Scientist: The target is a DUF6082 family protein from Streptomyces, possibly just one domain of it. The site is mostly helical, including Gln29, Leu30, Phe50, Phe51 and Val54, with loop residues such as Arg44 and Glu99. The binder is an antibody Fv, numbered sequentially along each chain.

Target sequence: MSANPDLAKLWTPEDMDVEEYRQLLNANQLICTLSLRDRLGLVRDGQLPFFASVVMNSDVCRRYWARFGELRAQEAEGDERAEHFTDALNRAAHAHSHEPSDAA

Starting binder: VH: EVQLVESGGGLVQPGGSLRLSCAASGFTSRNYFIHWVRQAPGKGLEWVASIYPDVGYTSYADSVKGRFTISADTSKNTAYLQMNSLRAEDTAVYYCAREKIKIIVSSILLGNFDYWGQGTLVTVSS VL: DIQMTQSPSSLSASVGDRVTITCRASQSISDYLAWYQQKPGKAPKLLIYSGSTLQSGVPSRFSGSRSGTDFTLTISSLQPEDFATYYCQQFDLLDMAGTFGQGTKVEIK

Modelled complex:
């Protein structure tokens, strides 16, 4: 899906250029993968804060979370595992809100 | 320039304690894993402990669990290894090393210790 | 717990030889393996990470490859500065624990 820039224009919100949209899709894939691993019991409790911190050390992931984090938190309501996961990402995003990106 | 400098090694009796320091410069250690790796005389490398200082996440090799404690002081850009109940088999050169965590689409990559200190010798004998 | 079986434990070679060192992981789950070079009295130096990615500044005669659970370090044409001990390492993301192979000493013939 994200490998074809013409196809990406069909899915892109009008207020976002194609390249930024592709970057945000990549961040979404990473965060969804971590969420799935957490739900499957593959992420131990002490590891979730570490993974959240690593994710939010990325400028692209911080921009993703600034744009979509509240929606993900609303979607998590009533689901204890999803709430625990989004709370960890929210805490990490807050902790990294003033740091410059060190990722490419 | 990235540098790691170990200190605090020395001669200690069995059952004794020693604290090692790993002073980092040229990068902010808060957002990197810092590892301790040891090498007994004439032997191979053995991972000992790791810390991710931003959240205080730690991990230990089974051989040192319960006896060694890794910690970090981010204000001093320094990691520490407190070694208690030392045994003869703990005799080694102790290195600290940095791991840069890479994020690739849908992955977090580990296992590249790209900078190492020069080591500090710990000798445990009577 | 990952165990790394590294072979051979030592080898003798001449300058110009092709040298191959193998590291077998006890588990086939992780593709992430690093190779290090260590000279006597010095700290280890990262050569290759993620199985095949060359660290910056490492000569192109070094390469890494994988077949199943077997990882191979190859030196295509051995140079005088390559006589050293080589270690493989895997770091388990889920357990956050690292394991080194026992090392391969490359000596001049």
């Amino acid at each position: 899906m994200s490998a074809n820039p013409d196809l990406a224009k069909l899915w892109t919100p009008e207020d976002m250029d194609v390249e930024e949209y592709r970057q945000l899709l990549n961040a979404n894939q990473l965060i969804c993968t971590l969420s799935l691993r957490d739900r499957l019991g593959l992420v131990r409790d002490g590891q979730l804060p570490f993974f959240a911190s690593v994710v939010m050390n990325s400028d692209v992931c911080r921009r993703y979370w600034a744009r979509f984090g509240e929606l993900r938190a609303q979607e998590a309501e009533g689901d204890e595992r999803a709430e625990h996961f989004t709370d960890a990402l929210n805490r990490a995003a807050h902790a990294h809100s003033h740091e410059p990106s060190d990722a490419a | 320039e990235v540098q790691l400098v170990e200190s605090g090694g020395g001669l200690v009796q069995p059952g004794g304690s020693l604290r090692l320091s790993c002073a980092a410069s040229g990068f902010t250690s808060r957002n990197y894993f810092i590892h301790w790796v040891r090498q007994a005389p004439g032997k191979g490398l053995e991972w000992v402990a790791s810390i991710y200082p931003d959240v205080g996440y730690t991990s230990y090799a089974d051989s040192v669990k319960g006896r060694f404690t890794i910690s970090a002081d981010t204000s001093k850009n320094t990691a520490y290894l407190q070694m208690n109940s030392l045994r003869a088999e703990d005799t080694a050169v102790y290195y600290c090393a940095r791991e840069k965590i890479k994020i690739i689409v849908s992955s977090i990559l580990l296992g590249n210790f790209d900078y190492w200190g020069q080591g500090t010798l710990v000798t445990v004998s009577s | 717990d990952i165990q790394m079986t590294q072979s051979p434990s030592s080898l003798s070679a001449s300058v110009g030889d092709r040298v191959t060192i193998t590291c077998r992981a006890s588990q086939s789950i992780s593709d992430y393996l690093a190779w290090y070079q260590q000279k006597p009295g010095k700290a280890p130096k990262l050569l290759i990470y993620s199985g095949s990615t060359l660290q910056s500044g490492v000569p192109s005669r070094f390469s890494g490859s994988r077949s199943g659970t077997d990882f191979t370090l190859t030196i295509s044409s051995l140079q005088p500065e390559d006589f050293a001990t080589y270690y493989c390492q895997q770091f388990d993301l889920l357990d956050m624990a690292g394991t080194f192979g026992q090392g391969t000493k490359v000596e001049i013939k």

Colleague: Every structure and binding effect here comes from prediction, with nothing measured in a laboratory.

Scientist: Heavy Phe33 and Tyr52 both pack on target Phe50, and Tyr52 also on Val54. Does binding rise after heavy F33W+Y52F?

Colleague: No, it is predicted to fall, and no reliable pose emerges. The bulkier ring or the missing hydroxyl could be responsible.

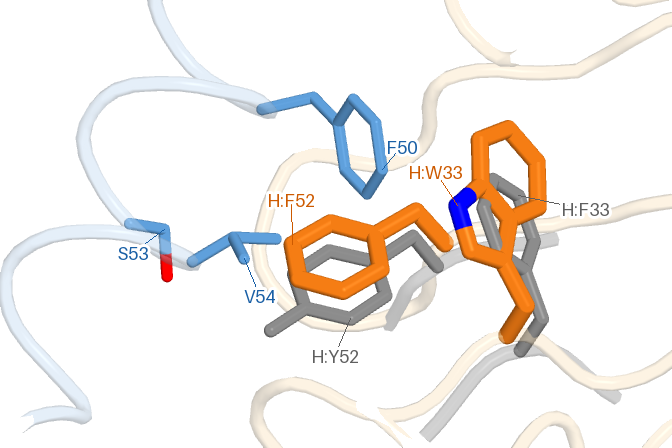
Heavy F33W+Y52F near target Phe50, Ser53 and Val54, with old side chains gray, new ones orange and target residues blue. The close-ups each come from a single predicted structure, whose polar contacts are dashed; the text goes by what most predictions agree on, which may be fewer bonds.

Scientist: Light Asp95 forms a salt bridge with target Arg44, and light Met96 rests on Phe50. Is binding diminished in light D95G+M96A?

Colleague: No, predicted binding is about the same, and we keep the starting design. Neither small residue holds a steady contact, and light Leu93 leaves target Phe51, so these contacts seem dispensable here.

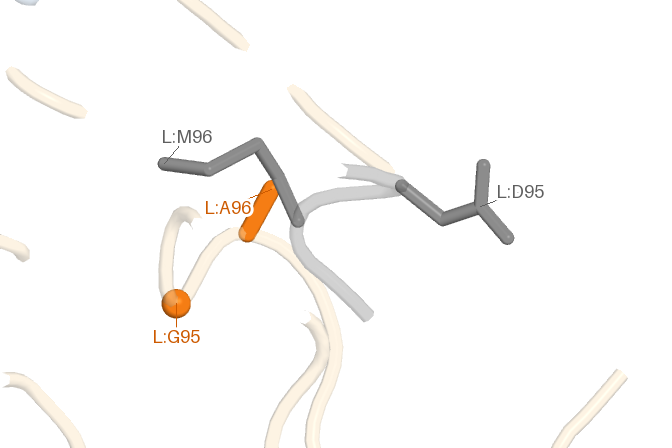
Light D95G+M96A, with the old binder laid onto the new pose and no target residue near enough to draw.

Scientist: Heavy Ser106, in CDR-H3, only grazes target Gln29, Leu30 and Thr33. Which binds more tightly, heavy S106F or the starting design?

Colleague: The variant, by prediction, so it becomes the current lead. The ring packs on Gln29, probably covering surface that serine left open.

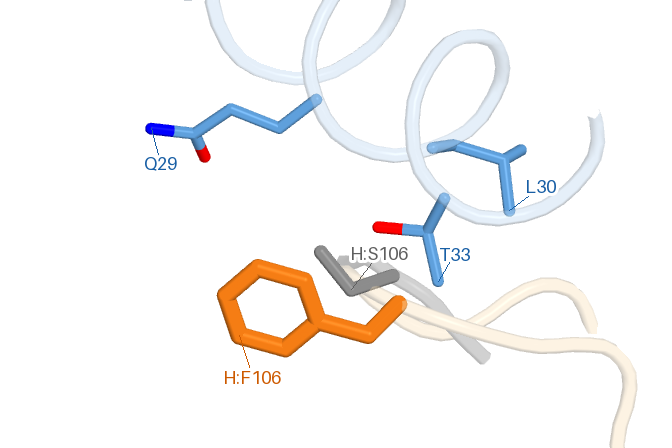
Heavy S106F beside target Gln29, Leu30 and Thr33.

Scientist: Light Leu94 packs on target Leu42 and Arg44, with a backbone hydrogen bond to Gln47. Does heavy F106G+light L94F, which also removes that ring from Gln29, favor binding or disfavor it?

Colleague: The prediction favors it, and both substitutions carry forward. Heavy Gly106 hardly meets the target, and light Met96 loses a Gln47 contact. Light Phe94 keeps the backbone bond and packs on Arg37 and Phe51. That aromatic packing may explain the gain, though neither change is isolated.

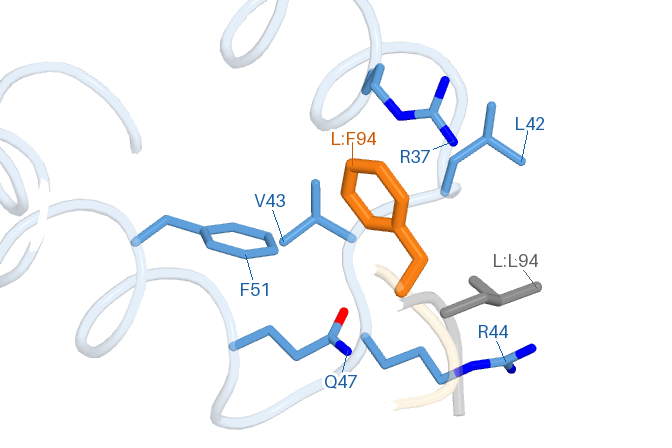
Light L94F among target Arg37, Leu42, Arg44, Gln47 and Phe51.

Scientist: Light Leu93 lies against target Phe51. Would light L93V hurt how the binder sticks?

Colleague: Yes, it's predicted to hurt. Valine still meets Phe51, and light Phe94 adds Leu34, so the contacts don't explain it. Perhaps the shorter, beta-branched side chain fits less snugly.

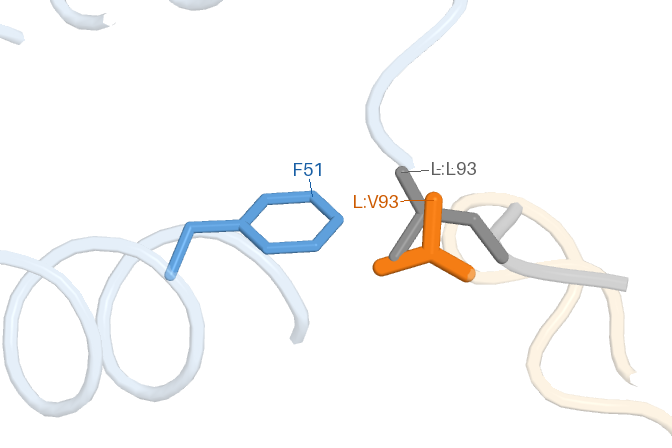
Light L93V beside target Phe51.

Scientist: Heavy Gly106 just brushes target Gln29, Leu30 and Thr33. Would heavy G106K disrupt binding?

Colleague: Yes, severely, in the prediction, although lysine packs on Gln29 and heavy Val105 reaches Asn26. Phenylalanine helped here earlier, so an unpaired charge is a likelier cause than size alone.

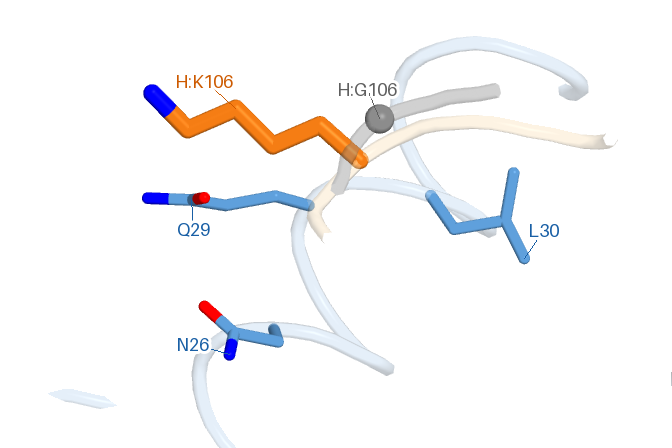
Heavy G106K near target Asn26, Gln29 and Leu30.

Scientist: Back to heavy Phe33 and Tyr52, the rings on target Phe50. Does binding rise after heavy F33S+Y52L?

Colleague: No, predicted binding falls steeply, with no dependable placement on the target. Both paired changes here fare poorly, suggesting that Phe50 suits the original rings, though their roles aren't separated.

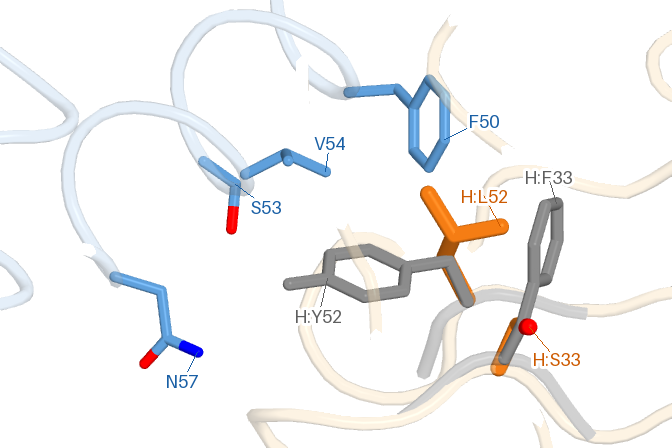
Heavy F33S+Y52L laid onto the earlier design's pose, near target Phe50, Ser53, Val54 and Asn57.

Scientist: Heavy Ile103 packs on target Leu30 and Val54, while heavy Gly106 skims the Gln29 region. Is binding diminished in heavy I103L+G106Y?

Colleague: Yes, greatly, by prediction, and the pose is uncertain. Altered branching or the added ring might unsettle CDR-H3.

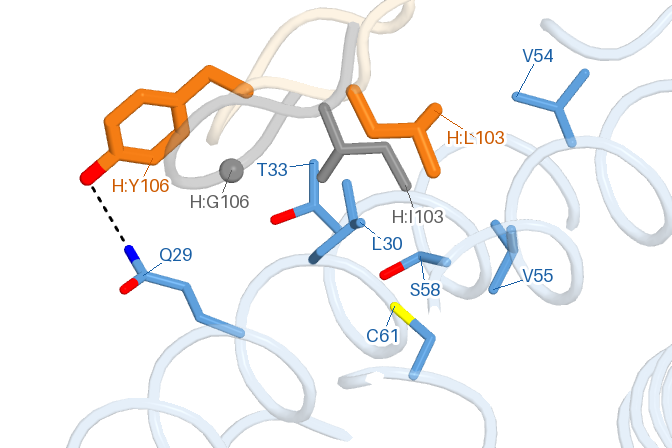
Heavy I103L+G106Y near target Gln29, Leu30, Thr33 and Val54.

Scientist: Heavy Ser107 lightly touches target Leu30, and light Met96 sits on Phe50. Which binds more tightly, heavy S107G+light M96I or the current lead?

Colleague: The current lead is expected to. Both new residues keep similar contacts, but the light chain loses Leu93's packing on Phe51, Phe94's bond to Gln47 and Asp95's salt bridge. A shift in CDR-L3 is plausible, with either substitution the cause.

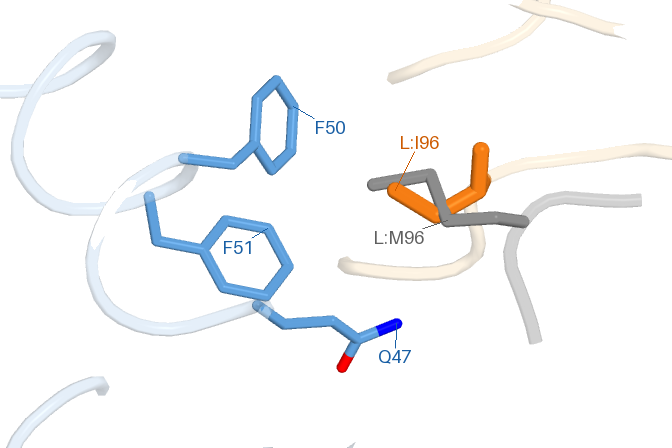
Light M96I near target Gln47, Phe50 and Phe51.

Scientist: Heavy Tyr57, in CDR-H2, covers target Gly46, Gln47 and Phe50. Does heavy Y57W favor binding or disfavor it?

Colleague: The prediction strongly disfavors it and yields no trustworthy pose. Tryptophan is still aromatic, so tyrosine's particular shape or its hydroxyl probably matters.

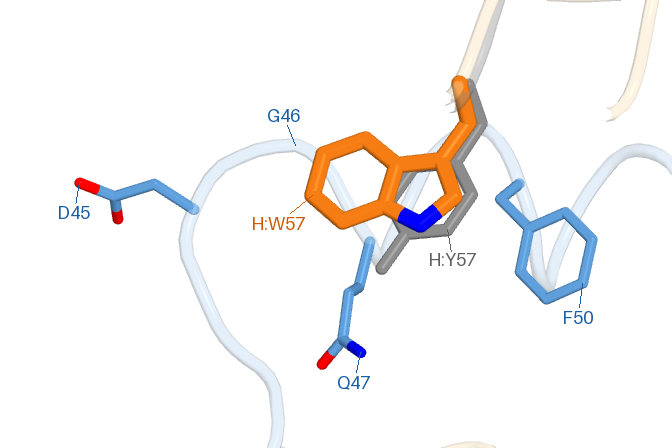
Heavy Y57W beside target Asp45, Gly46, Gln47 and Phe50.

Scientist: With heavy Phe33 on target Phe50 and heavy Gly106 scarcely touching Gln29, would heavy F33L+G106Y hurt?

Colleague: Yes, it's predicted to hurt badly. Tyr106 packs on Gln29 and heavy Val105 on Asn26, but Leu33 hardly reaches Phe50, and heavy Val55 loses Pro49. Thinner packing around Phe50 may be the cost, though Tyr106 appears in another poor candidate too.

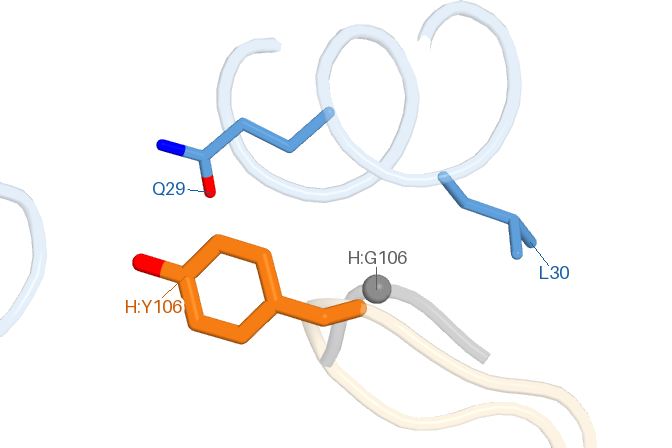
Heavy G106Y beside target Gln29 and Leu30.

Scientist: Heavy Ile108 packs on target Val54, and heavy Tyr57 on Gly46, Gln47 and Phe50. Would heavy Y57L+I108M disrupt binding?

Colleague: Yes, modelled binding drops sharply. Met108 spreads over Leu30, Leu34, Phe51, Val54 and Val55, but Leu57 retains only Phe50, where light Leu93 also replaces light Met96. Methionine's wider reach may not compensate for losing tyrosine, or may itself disturb the fit.

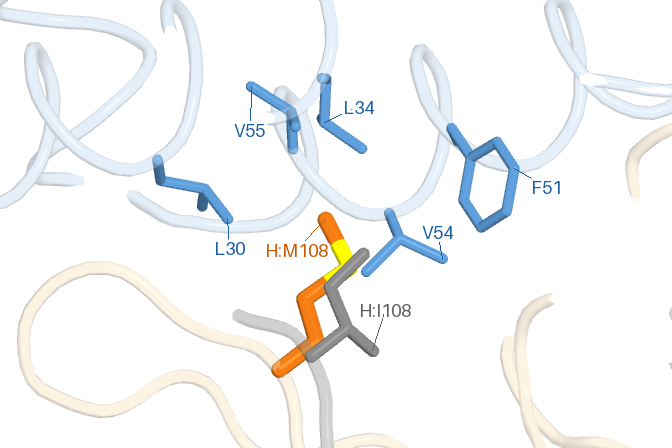
Heavy I108M among target Leu30, Leu34, Phe51, Val54 and Val55.

Scientist: Heavy Ile101 touches target Phe50 and Val54, and heavy Gly106 still makes little contact. Does binding rise after heavy I101V+G106S?

Colleague: Yes, it is predicted to rise, making this the current lead. Val101 keeps only Val54, while Ser106 packs on Asn26 and Gln29 and hydrogen-bonds to Gln29. Heavy Tyr52 gains packing and a hydrogen bond at Ser53, heavy Ile108 reaches Leu30, and light Met96 leaves Phe50. Serine only grazed the target at the start, so the surrounding changes may let it settle closer. Neither substitution earns sole credit.

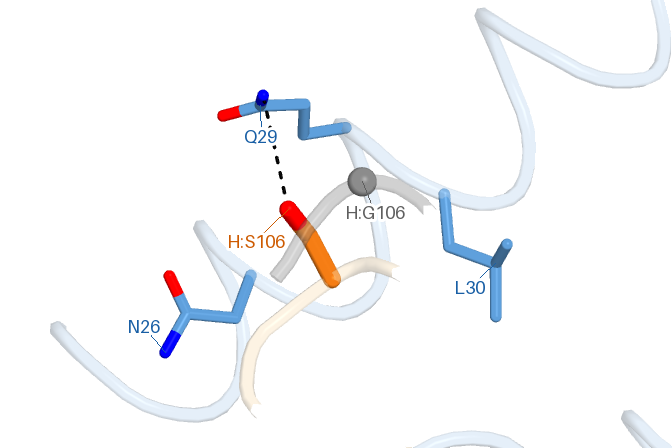
Heavy G106S beside target Asn26, Gln29 and Leu30.

Scientist: Light Phe94 now packs on target Leu34, Arg37 and Phe51 and bonds to Gln47, while light Asp95 barely meets Arg44. Is binding diminished in light F94I+D95Q?

Colleague: Yes, markedly, in the prediction. Ile94 keeps only its backbone bond, and light Leu93 loses Gln47 and Phe50. Gln95 gains a backbone hydrogen bond with Arg44, and heavy Ile108 and light Met96 add packing, apparently without compensating. Asp95 seemed dispensable earlier, so I suspect the missing ring.

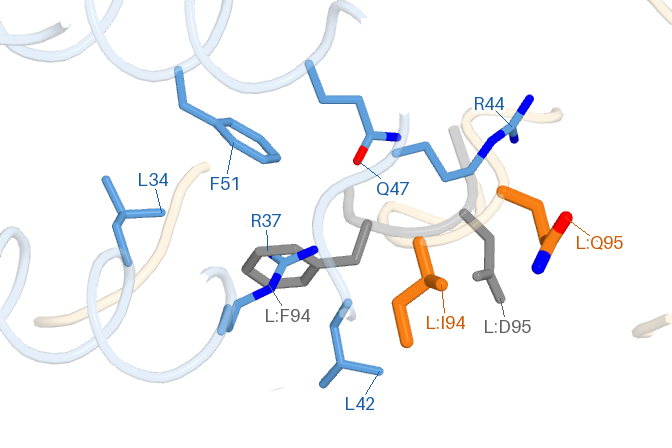
Light F94I+D95Q near target Leu34, Arg37, Arg44, Gln47 and Phe51.

Scientist: Heavy Ile104 has no lasting target contact. Light Leu93 packs on target Phe50 and Phe51, its backbone bonding to Gln47. Which binds more tightly, heavy I104D+light L93V or the current lead?

Colleague: The current lead, as modelled. Asp104 stays unengaged, and Val93 only brushes Gln47 and Phe51. Heavy Ser106 adds Leu30, but heavy Asn31 loses Asn57, heavy Tyr52 loses Ser53, and heavy Asp54 nears the like-charged Glu99. L93V hurt alone, so it probably contributes.

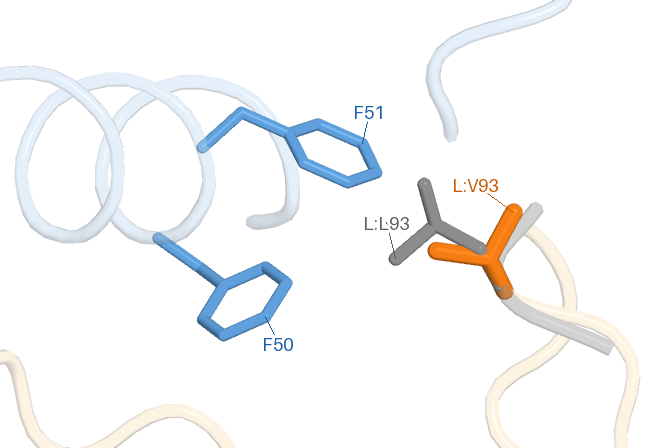
Light L93V beside target Phe50 and Phe51.

Scientist: Heavy Asn31, in CDR-H1, rests on target Asn57. Does heavy N31D favor binding or disfavor it?

Colleague: It's computed to disfavor it. Aspartate sits near target Glu99, and heavy Tyr52 loses Ser53, though heavy Ser106 adds Leu30. Since the shape hardly changes, repulsion between negative charges is the likely reason.

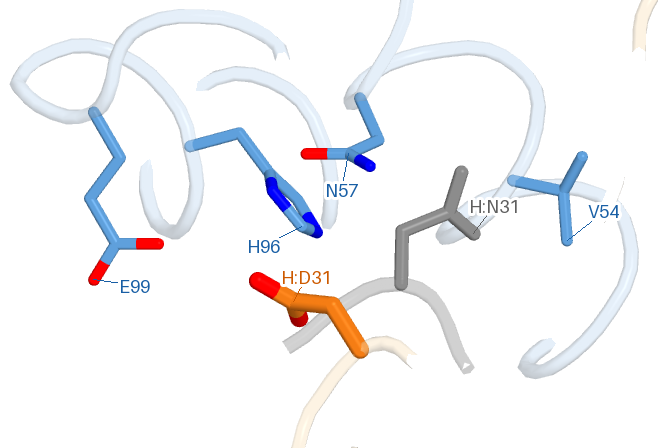
Heavy N31D near target Val54, Asn57, His96 and Glu99.

Scientist: Heavy Val55 packs on target Pro49 and Phe50. Would heavy V55T hurt?

Colleague: Yes, it's predicted to hurt, though both contacts remain. Threonine swaps a methyl for a hydroxyl, which probably suits those nonpolar rings less well.

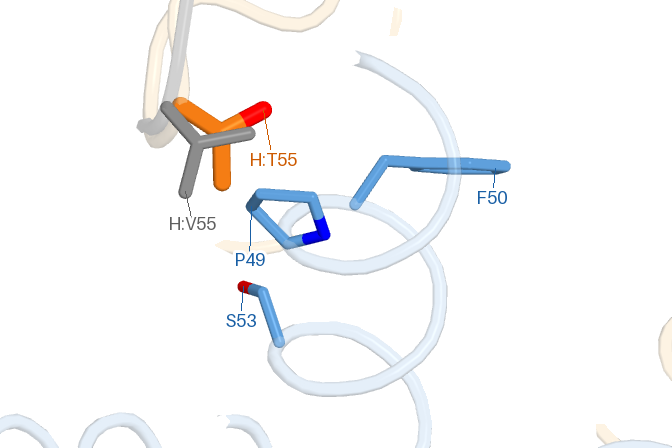
Heavy V55T beside target Pro49, Phe50 and Ser53.

Scientist: Light Gly51, in CDR-L2, has no stable target contact, whereas heavy Val55 has Pro49 and Phe50. Would heavy V55T+light G51A disrupt binding?

Colleague: Yes, predicted binding is far weaker, with no convincing pose. That is a larger loss than with V55T alone, so alanine may add harm indirectly, perhaps by straining a backbone that suits glycine.

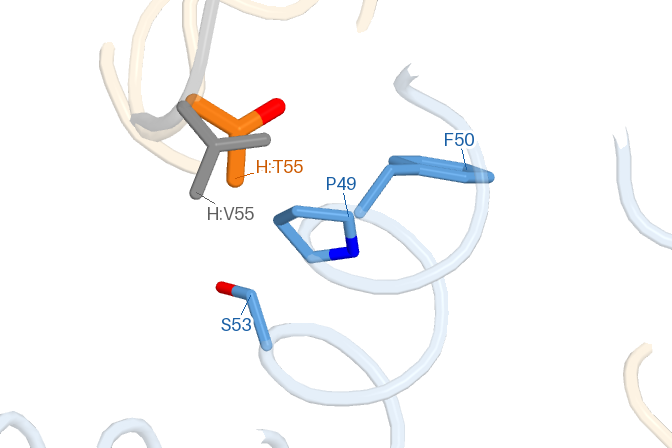
Heavy V55T near target Pro49, Phe50 and Ser53.

Scientist: Which design is best overall?

Colleague: The current lead, carrying heavy I101V+light L94F, with heavy position 106 back at serine. Its predicted binding is far better than the starting design's, and its interface is confidently modelled.

Final binder: VH: EVQLVESGGGLVQPGGSLRLSCAASGFTSRNYFIHWVRQAPGKGLEWVASIYPDVGYTSYADSVKGRFTISADTSKNTAYLQMNSLRAEDTAVYYCAREKVKIIVSSILLGNFDYWGQGTLVTVSS VL: DIQMTQSPSSLSASVGDRVTITCRASQSISDYLAWYQQKPGKAPKLLIYSGSTLQSGVPSRFSGSRSGTDFTLTISSLQPEDFATYYCQQFDLFDMAGTFGQGTKVEIK

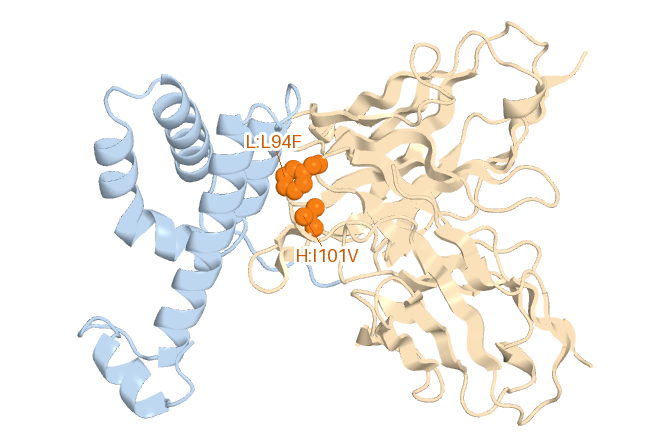
The whole final complex, target pale blue and binder pale orange, with side chains that differ from the start as orange spheres.

Scientist: What does this target want from a binder?

Colleague: The predictions favor close nonpolar packing around target Phe50, Phe51 and Val54. That means aromatic heavy Phe33, Tyr52 and Tyr57, nonpolar heavy Val55, and aliphatic heavy Val101, Ile103 and Ile108. They favor leucine at light 93 and a ring at light 94, against target Leu34, Arg37 and Phe51, with both backbones bonding to Gln47. Around that core, heavy Tyr52 and Asp54 hydrogen-bond to target Ser53, heavy Ser106 bonds to Gln29, and neutral heavy Asn31 meets Asn57. Several of these preferences rest on paired substitutions.

They disfavor resizing the heavy-chain rings on Phe50, shortening light Leu93, a hydroxyl at heavy 55, lysine at heavy 106, and added negative charge near target Glu99. Light Gly51 is also safer kept, even without a steady target contact.